The target is a NIPSNAP domain-containing protein.

Target sequence: MYISRLTFHTLPGRTHEVEEKLITLLHWVEKAGGGRARVMRTHFGSLGAPDLIFEQEVEDPGTLETQIKKVTENRDFQQWAKEVSALLEQSSKRELYQITSPQSRVISLGEAA

Starting nanobody, numbered sequentially along the chain rather than by an antibody scheme: EVQLVESGGGVVQPGGSLRLSCAASGFTISKFDMAWYRQAAGIERELIASIGDDGSISYVDSVKGRFTISRDNSENTMYLQMNSLRAEDTGLYYCARGIDWYWFSVYWGQGTLVTVSS

Modelled complex:
């Protein structure tokens, strides 16, 4: 199981506009089979934190690549991407995280671990 | 207005070298991911080299070791140094600013023609 995270640094005063455009991306990702996506606004972050995050869970990198291809084949994607890019202070970034499954340790009730 | 202007294309013999330039205006080149594409006749544009805003660099296998992407932030210009040119490198070369998380470029230059012929 993986998390795909897109991060956005918006131009001053333009975060709301980019956030609204990310709702369109949610729709396209859902149509491509990626129904576990979300948009987040950074509430408190360190220096250099993004203003917005688009996140989705994907089963594997191959599934993500297929979904990306379907999204980018939409005719409206090119204009949408151009409009989003115009509102950014710097390039958006994608990182793909593999969720590690730490071995769960169950401590029985009434035992000291 | 975002503008990208390529220059430095020309005719060269196999084994020769060319240096392409991409002058950017309307944005700060070091803040955006930038790329070079090429297009041979009858073929879709091919990404050949990229440089991220963090300075990370990537090449396709067919150009590794022969081509070098770089930028000069003080001149707001990206370069492609092409060495050991081959006939298959012939094509129209574009610089681009894009959204690399979709391998998709949204602003393009006009292209500069590179011809490698004996």

Every structure and binding effect described here is a computed prediction, and none has been measured.

Once the mutation of Phe104 to Thr is in the nanobody's CDR3, predicted affinity is higher than for the starting design. The phenylalanine lies against Phe77 and Gln78 on a target helix. The smaller threonine keeps only Phe77, while the binder's Ile99 gains a contact with target Ser85. Removing the ring may let the loop settle more comfortably along the helix. This candidate becomes the reference, the design on which further mutations are made.

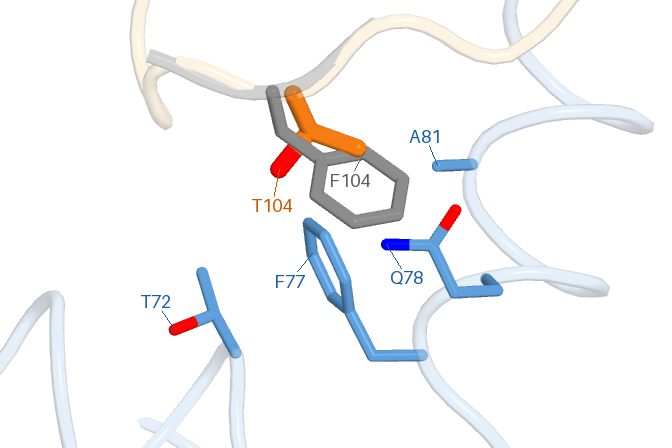
Phe104 to Thr, with the old side chain in gray, the new one in orange, and target Thr72, Phe77, Gln78 and Ala81 in blue. The close-ups each come from a single predicted structure, whose polar contacts are dashed; the description keeps to bonds found in a majority of the models.

Computed affinity after changing Tyr107 to Arg, at the end of CDR3, turns out higher. The tyrosine rests on target Lys82 and hydrogen-bonds to its backbone, whereas the arginine only grazes Gln78 and Lys82. The binder shifts, however: its Asp100 forms a salt bridge with target Arg94 and its Trp101 reaches Ile68, while its Lys31 lets go of Gln90 and Ser91 and its Ile99 leaves Ala81. The benefit probably comes from this new seating more than from the arginine's own contacts. Arg107 joins Thr104 in the reference.

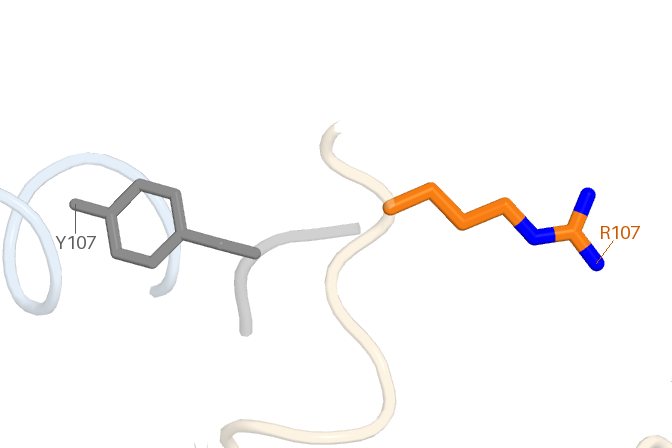
Tyr107 to Arg, with the old binder laid onto the new pose and no target residue near enough to draw.

The next candidate combines Gly52 to Leu in CDR2 with Trp101 to Asp and Ser105 to Ala in CDR3, and modelled binding rises. Position 52 has no steady contact with the target either way, and Asp101 touches target Ile68 as the tryptophan does. Ala105 keeps the backbone hydrogen bond to target Gln78 and adds packing against Thr72 and Phe77, a setting that should suit a methyl group better than a hydroxyl. The binder's Arg97 also settles against target Ser85. The gain cannot be assigned to any one mutation, and all three pass into the reference.

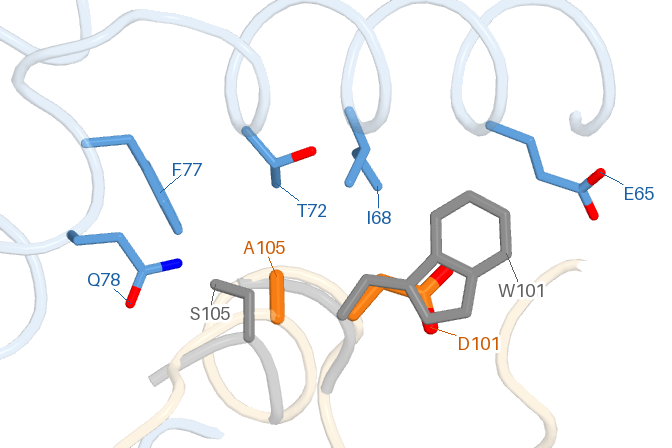
Ser105 to Ala and Trp101 to Asp, with target Glu65, Ile68, Thr72, Phe77 and Gln78.

With the reversion of Arg107 to Tyr in place, the binder is predicted to fall far short of the reference. In the reference, the backbone of Arg107 now hydrogen-bonds to target Gln78 and Lys82. Tyrosine recovers its old hold on Lys82, and the pose shifts, returning binder Lys31 to target Glu89, Gln90 and Ser91. In exchange, the framework's Glu44 loses its salt bridge to target Lys69, and binder Arg97 and Asp100 lose their packing against Ser85 and Arg94. Arginine seems to support the better orientation, and it stays.

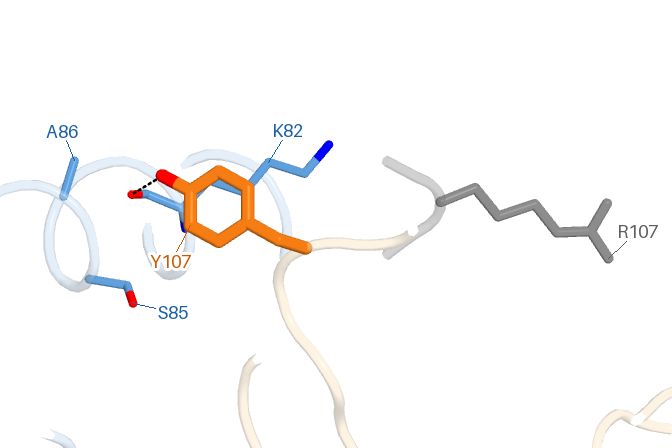
Arg107 to Tyr beside target Lys82, Ser85 and Ala86, with the old binder laid onto the new pose.

Within the binder, changing Lys31 to Thr, Tyr102 to Asn and Arg107 to Tyr together sharply decreases expected affinity. In the reference, Lys31 in CDR1 only brushes the target, but Tyr102 in CDR3 nestles among target Leu6, Leu25, Ile68, Val71, Thr72 and Phe77. A small polar amide should suit that largely hydrophobic pocket poorly. Still, this candidate cannot be placed reliably on the target, and it includes the already unfavorable Tyr107, so the share due to Asn102 is unknown. None of the three is kept.

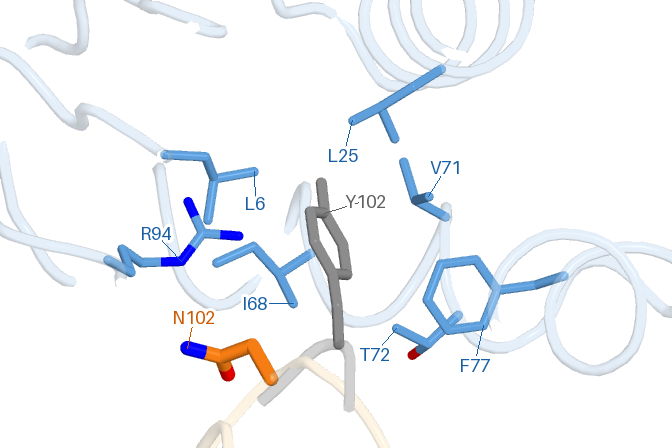
Tyr102 to Asn among target Leu6, Leu25, Ile68, Val71, Thr72, Phe77 and Arg94.

Taken on its own, Lys31 to Thr appears to disfavor predicted binding strongly. The lysine makes only glancing contact with Gln90 and Ser91 in a target loop, yet with threonine no dependable pose emerges. Such light contacts do not explain so large a loss. The reference keeps its lysine.

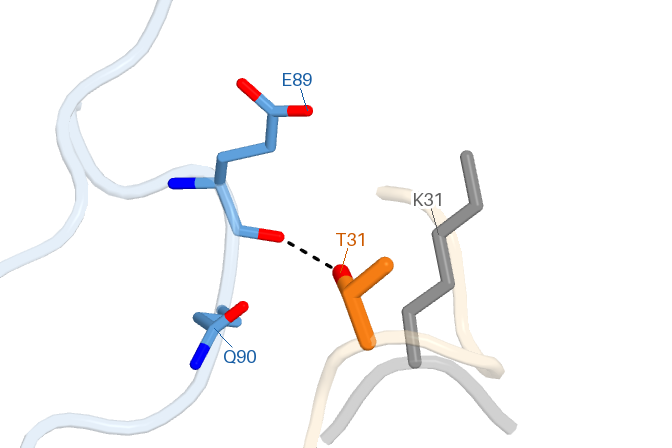
Lys31 to Thr beside target Glu89 and Gln90.

Another candidate changes Ile99 to Phe in CDR3, and modelled binding drops steeply. The isoleucine has no steady target contact in the reference, and the phenylalanine version has no trustworthy placement. Perhaps the branched side chain helps shape the loop, or the larger ring disturbs its neighbors, but the contacts cannot settle this. Ile99 stays.

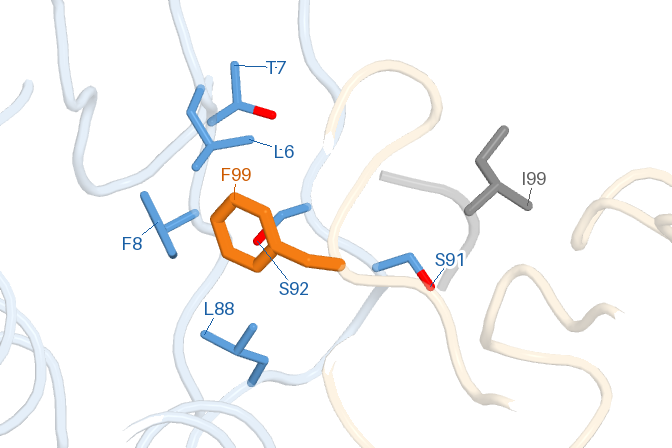
Ile99 to Phe, laid onto the earlier design's pose, with target Leu6, Thr7, Phe8, Leu88, Ser91 and Ser92.

Computed affinity following Ile57 to Thr turns out about the same. This CDR2 position makes no lasting contact with the target as either residue, which is presumably why trading a hydrophobic side chain for a smaller polar one matters so little. The mutation is not carried forward.

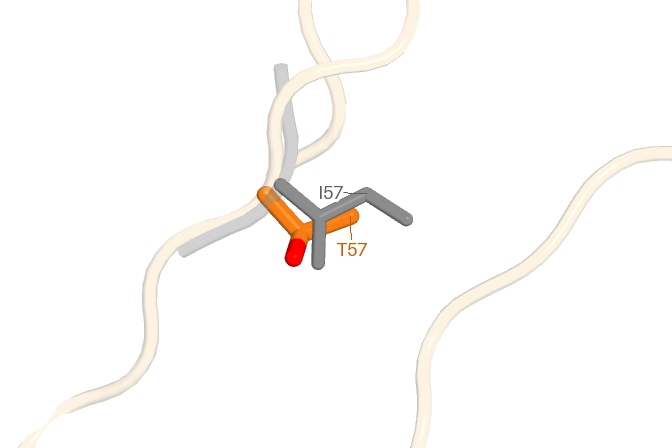
Ile57 to Thr, with no target residue close enough to be shown.

Once Gly98 is mutated to Leu, predicted affinity is much lower. The glycine, near the start of CDR3, just touches target Ser91, and the leucine candidate finds no convincing pose. Glycine allows close approaches and backbone angles that other residues resist, so a side chain here may crowd the interface or distort the loop. The reference is unchanged.

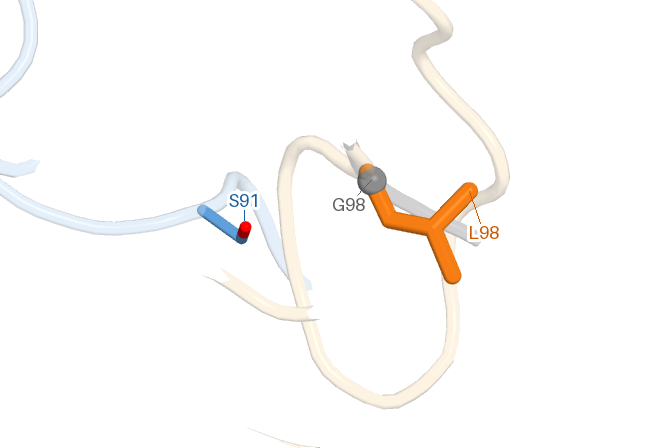
Gly98 to Leu beside target Ser91, with the variant laid onto the earlier design's pose.

With Arg107 changed to Ser, the binder is expected to underperform the reference by a wide margin. The backbone hydrogen bonds to target Gln78 and Lys82 disappear, and serine makes no steady contact in their place. As the pose shifts, binder Arg97 gains a hydrogen bond to target Ser85, but the salt bridges from binder Glu44 to Lys69 and from binder Asp100 to Arg94 both break. Neither a small residue nor an aromatic one stands in for arginine, which suggests that it helps set the whole docking geometry. It is retained.

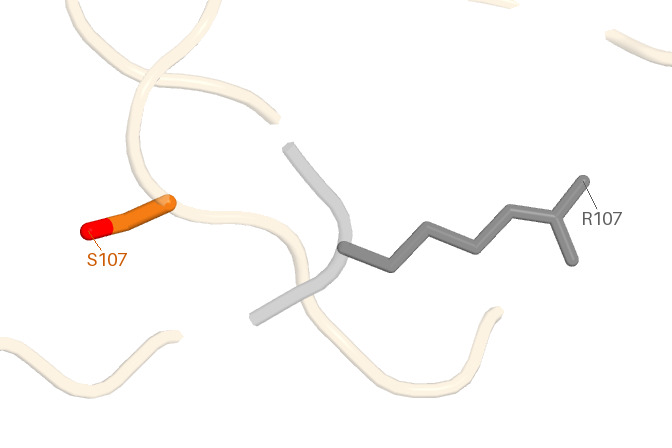
Arg107 to Ser, with the old binder laid onto the new pose and no target residue within drawing range.

Within CDR3, the change of Tyr102 to Ile greatly decreases the binder's computed affinity. The tyrosine spans the pocket between the target's strand residue Leu6 and its helical residues Leu25, Ile68, Val71, Thr72 and Phe77. With isoleucine, the complex is too uncertain to read contacts from. Hydrophobicity alone is apparently not enough, and the pocket probably needs the reach and flat face of the ring. Tyr102 remains.

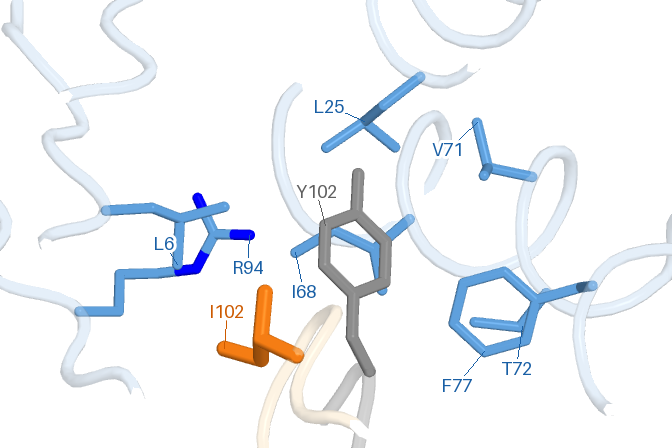
Tyr102 to Ile among target Leu6, Leu25, Ile68, Val71, Thr72, Phe77 and Arg94.

By itself, Trp103 to Asn appears to weigh heavily against predicted binding. This CDR3 tryptophan covers a second, mostly hydrophobic patch, formed by target Phe8, Trp80, Ala81, Val84 and Ser92. Asparagine offers only a hydrogen bond to Ser92, and binder Asp100 and Trp108 lose their packing against target Arg94 and Lys82. New polar links, from binder Lys31 to Glu89 and from binder Arg97 to Ser85, seem a poor return for the loss of a buried indole. The candidate is set aside.

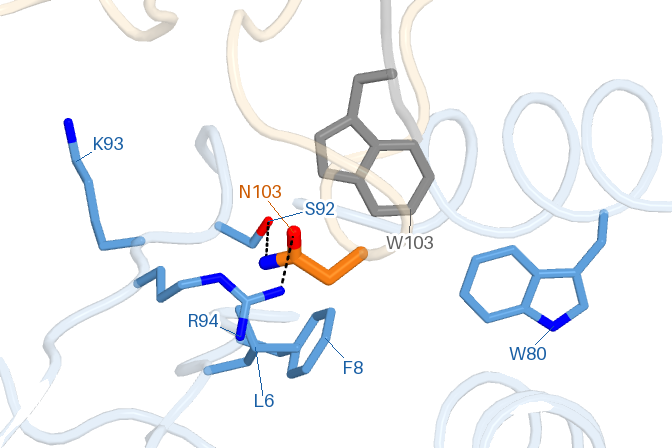
Trp103 to Asn with target Leu6, Phe8, Trp80, Ser92, Lys93 and Arg94, the old binder laid onto the new pose.

At the same position, Trp103 to Ile leaves predicted affinity far lower than the reference's. Isoleucine is nonpolar but merely skims target Ala81, Ser85 and Ser92, without reaching Phe8, Trp80 or Val84. Binder Arg97 again gains a hydrogen bond to target Ser85, while binder Asp100 loses both its packing and its salt bridge with Arg94. Together, the two replacements suggest that this patch needs a broad aromatic surface, and Trp103 stays.

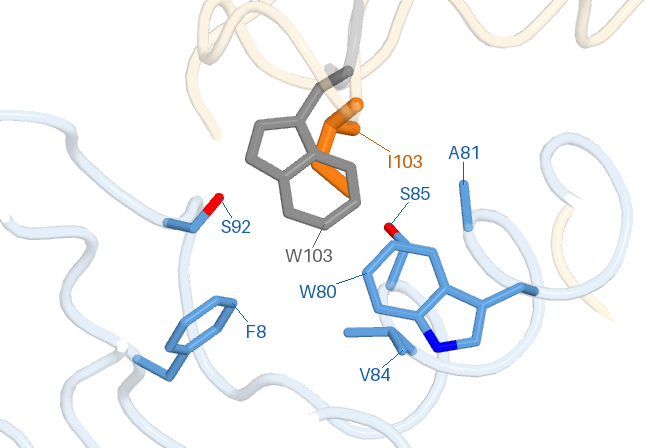
Trp103 to Ile with target Phe8, Trp80, Ala81, Val84, Ser85 and Ser92.

Modelled affinity after Gly98 to Ala comes out much lower. The glycine's faint contact with target Ser91 is gone, and alanine makes no steady one of its own. Further along the loop, binder Trp103 leaves target Val84 and picks up Leu6 and a hydrogen bond to Ser85. Since even a methyl group is costly, as leucine is, the likely role of Gly98 is to permit the loop shape that seats the tryptophan. The glycine is kept.

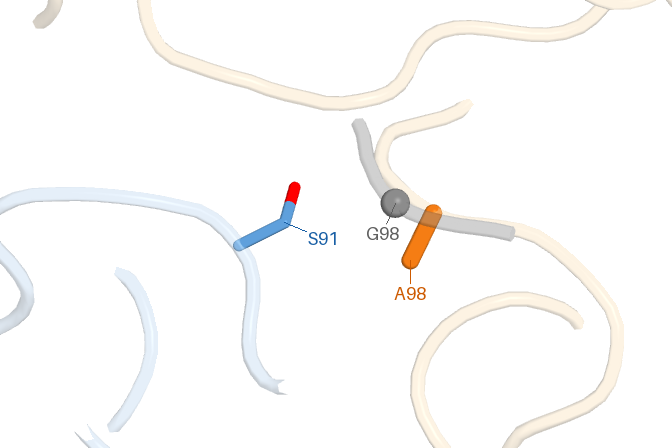
Gly98 to Ala beside target Ser91.

A further candidate changes Val106 to Thr in CDR3, and computed binding falls sharply. The valine leans on target Lys82, presumably along the hydrocarbon part of that side chain. Threonine has nearly the same shape, with a hydroxyl in place of one methyl, yet it yields no reliable pose. The position may need to be nonpolar, although this contact alone hardly accounts for the size of the effect. Val106 remains.

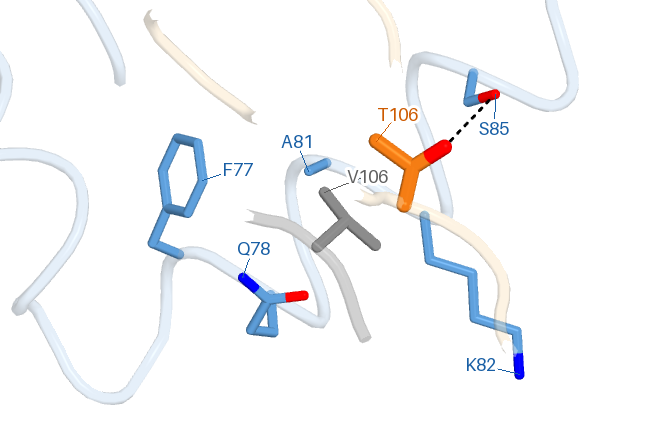
Val106 to Thr with target Phe77, Gln78, Ala81, Lys82 and Ser85.

With Lys31 to Thr, Ile99 to Phe and Tyr102 to Asn all in place, the binder is predicted to trail the reference badly. The pose shifts, and Thr31 hydrogen-bonds to the backbone of target Glu89 and Ser91, on a loop the lysine only brushes. Unlike the isoleucine, Phe99 engages the target, lying against Phe8, Trp80 and Val84 and pairing backbones with Ser92. Meanwhile binder Trp103 loses Phe8, Asp100 and Asp101 lose their packing against target Arg94 and Ile68, and Asn102 retains just a trace of contact with Ile68. Phe99 seems to compete for the tryptophan's patch while the tyrosine's pocket is largely vacated, though the effects cannot be separated here. None of these mutations is adopted.

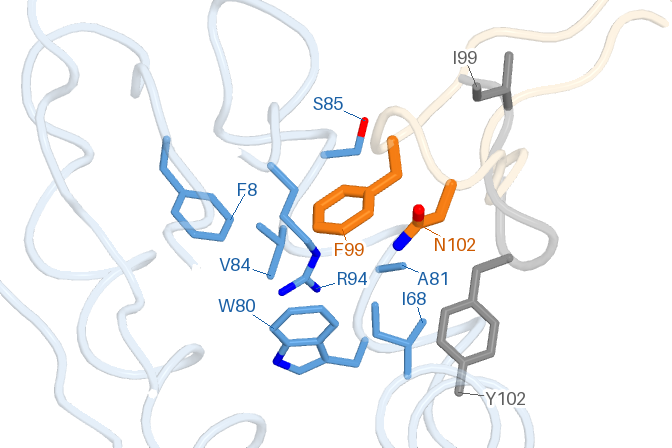
Tyr102 to Asn and Ile99 to Phe with target Phe8, Ile68, Trp80, Ala81, Val84, Ser85 and Arg94, the old binder laid onto the new pose.

The best design overall is the third candidate, which carries Gly52 to Leu, Trp101 to Asp, Phe104 to Thr, Ser105 to Ala and Tyr107 to Arg. It is predicted to bind far better than the starting nanobody, with moderate confidence in the modelled interface.

Final sequence: EVQLVESGGGVVQPGGSLRLSCAASGFTISKFDMAWYRQAAGIERELIASILDDGSISYVDSVKGRFTISRDNSENTMYLQMNSLRAEDTGLYYCARGIDDYWTAVRWGQGTLVTVSS

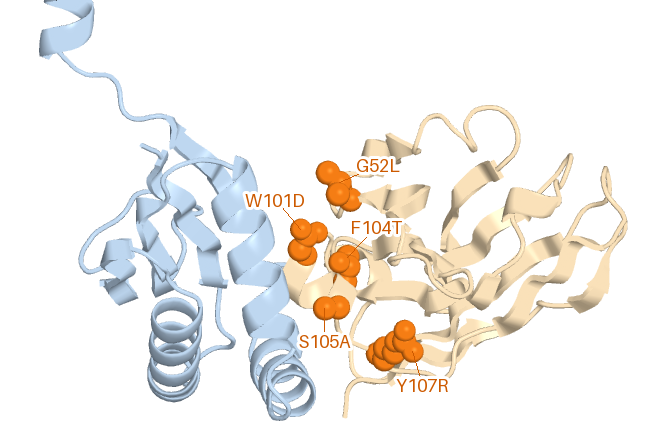
The whole final complex, with the target in pale blue, the binder in pale orange, and side chains that differ from the start as orange spheres.

Against this target, the predictions favor a CDR3 that presents two large aromatic side chains: Tyr102 in the pocket around target Leu6, Leu25, Ile68 and Phe77, and Trp103 over target Phe8, Trp80 and Val84. Beside them, the small nonpolar Ala105 and Val106 lie against target Phe77 and Lys82, respectively. Charge pairs complete the site, with binder Asp33, Glu44 and Asp100 meeting target Lys93, Lys69 and Arg94, while binder Phe32 rests on the target loop from Glu89 to Ser91 and binder Arg97 holds Ser85.

The predictions also favor keeping the binder's Gly98, Ile99, Arg107 and Lys31, which matter more than their direct contacts would suggest, whereas position 57 tolerates threonine. They argue against shrinking either aromatic anchor, adding a side chain at 98, putting a ring at 99 or a hydroxyl at 106, and accepting a few new polar contacts at the expense of the pose that seats both anchors.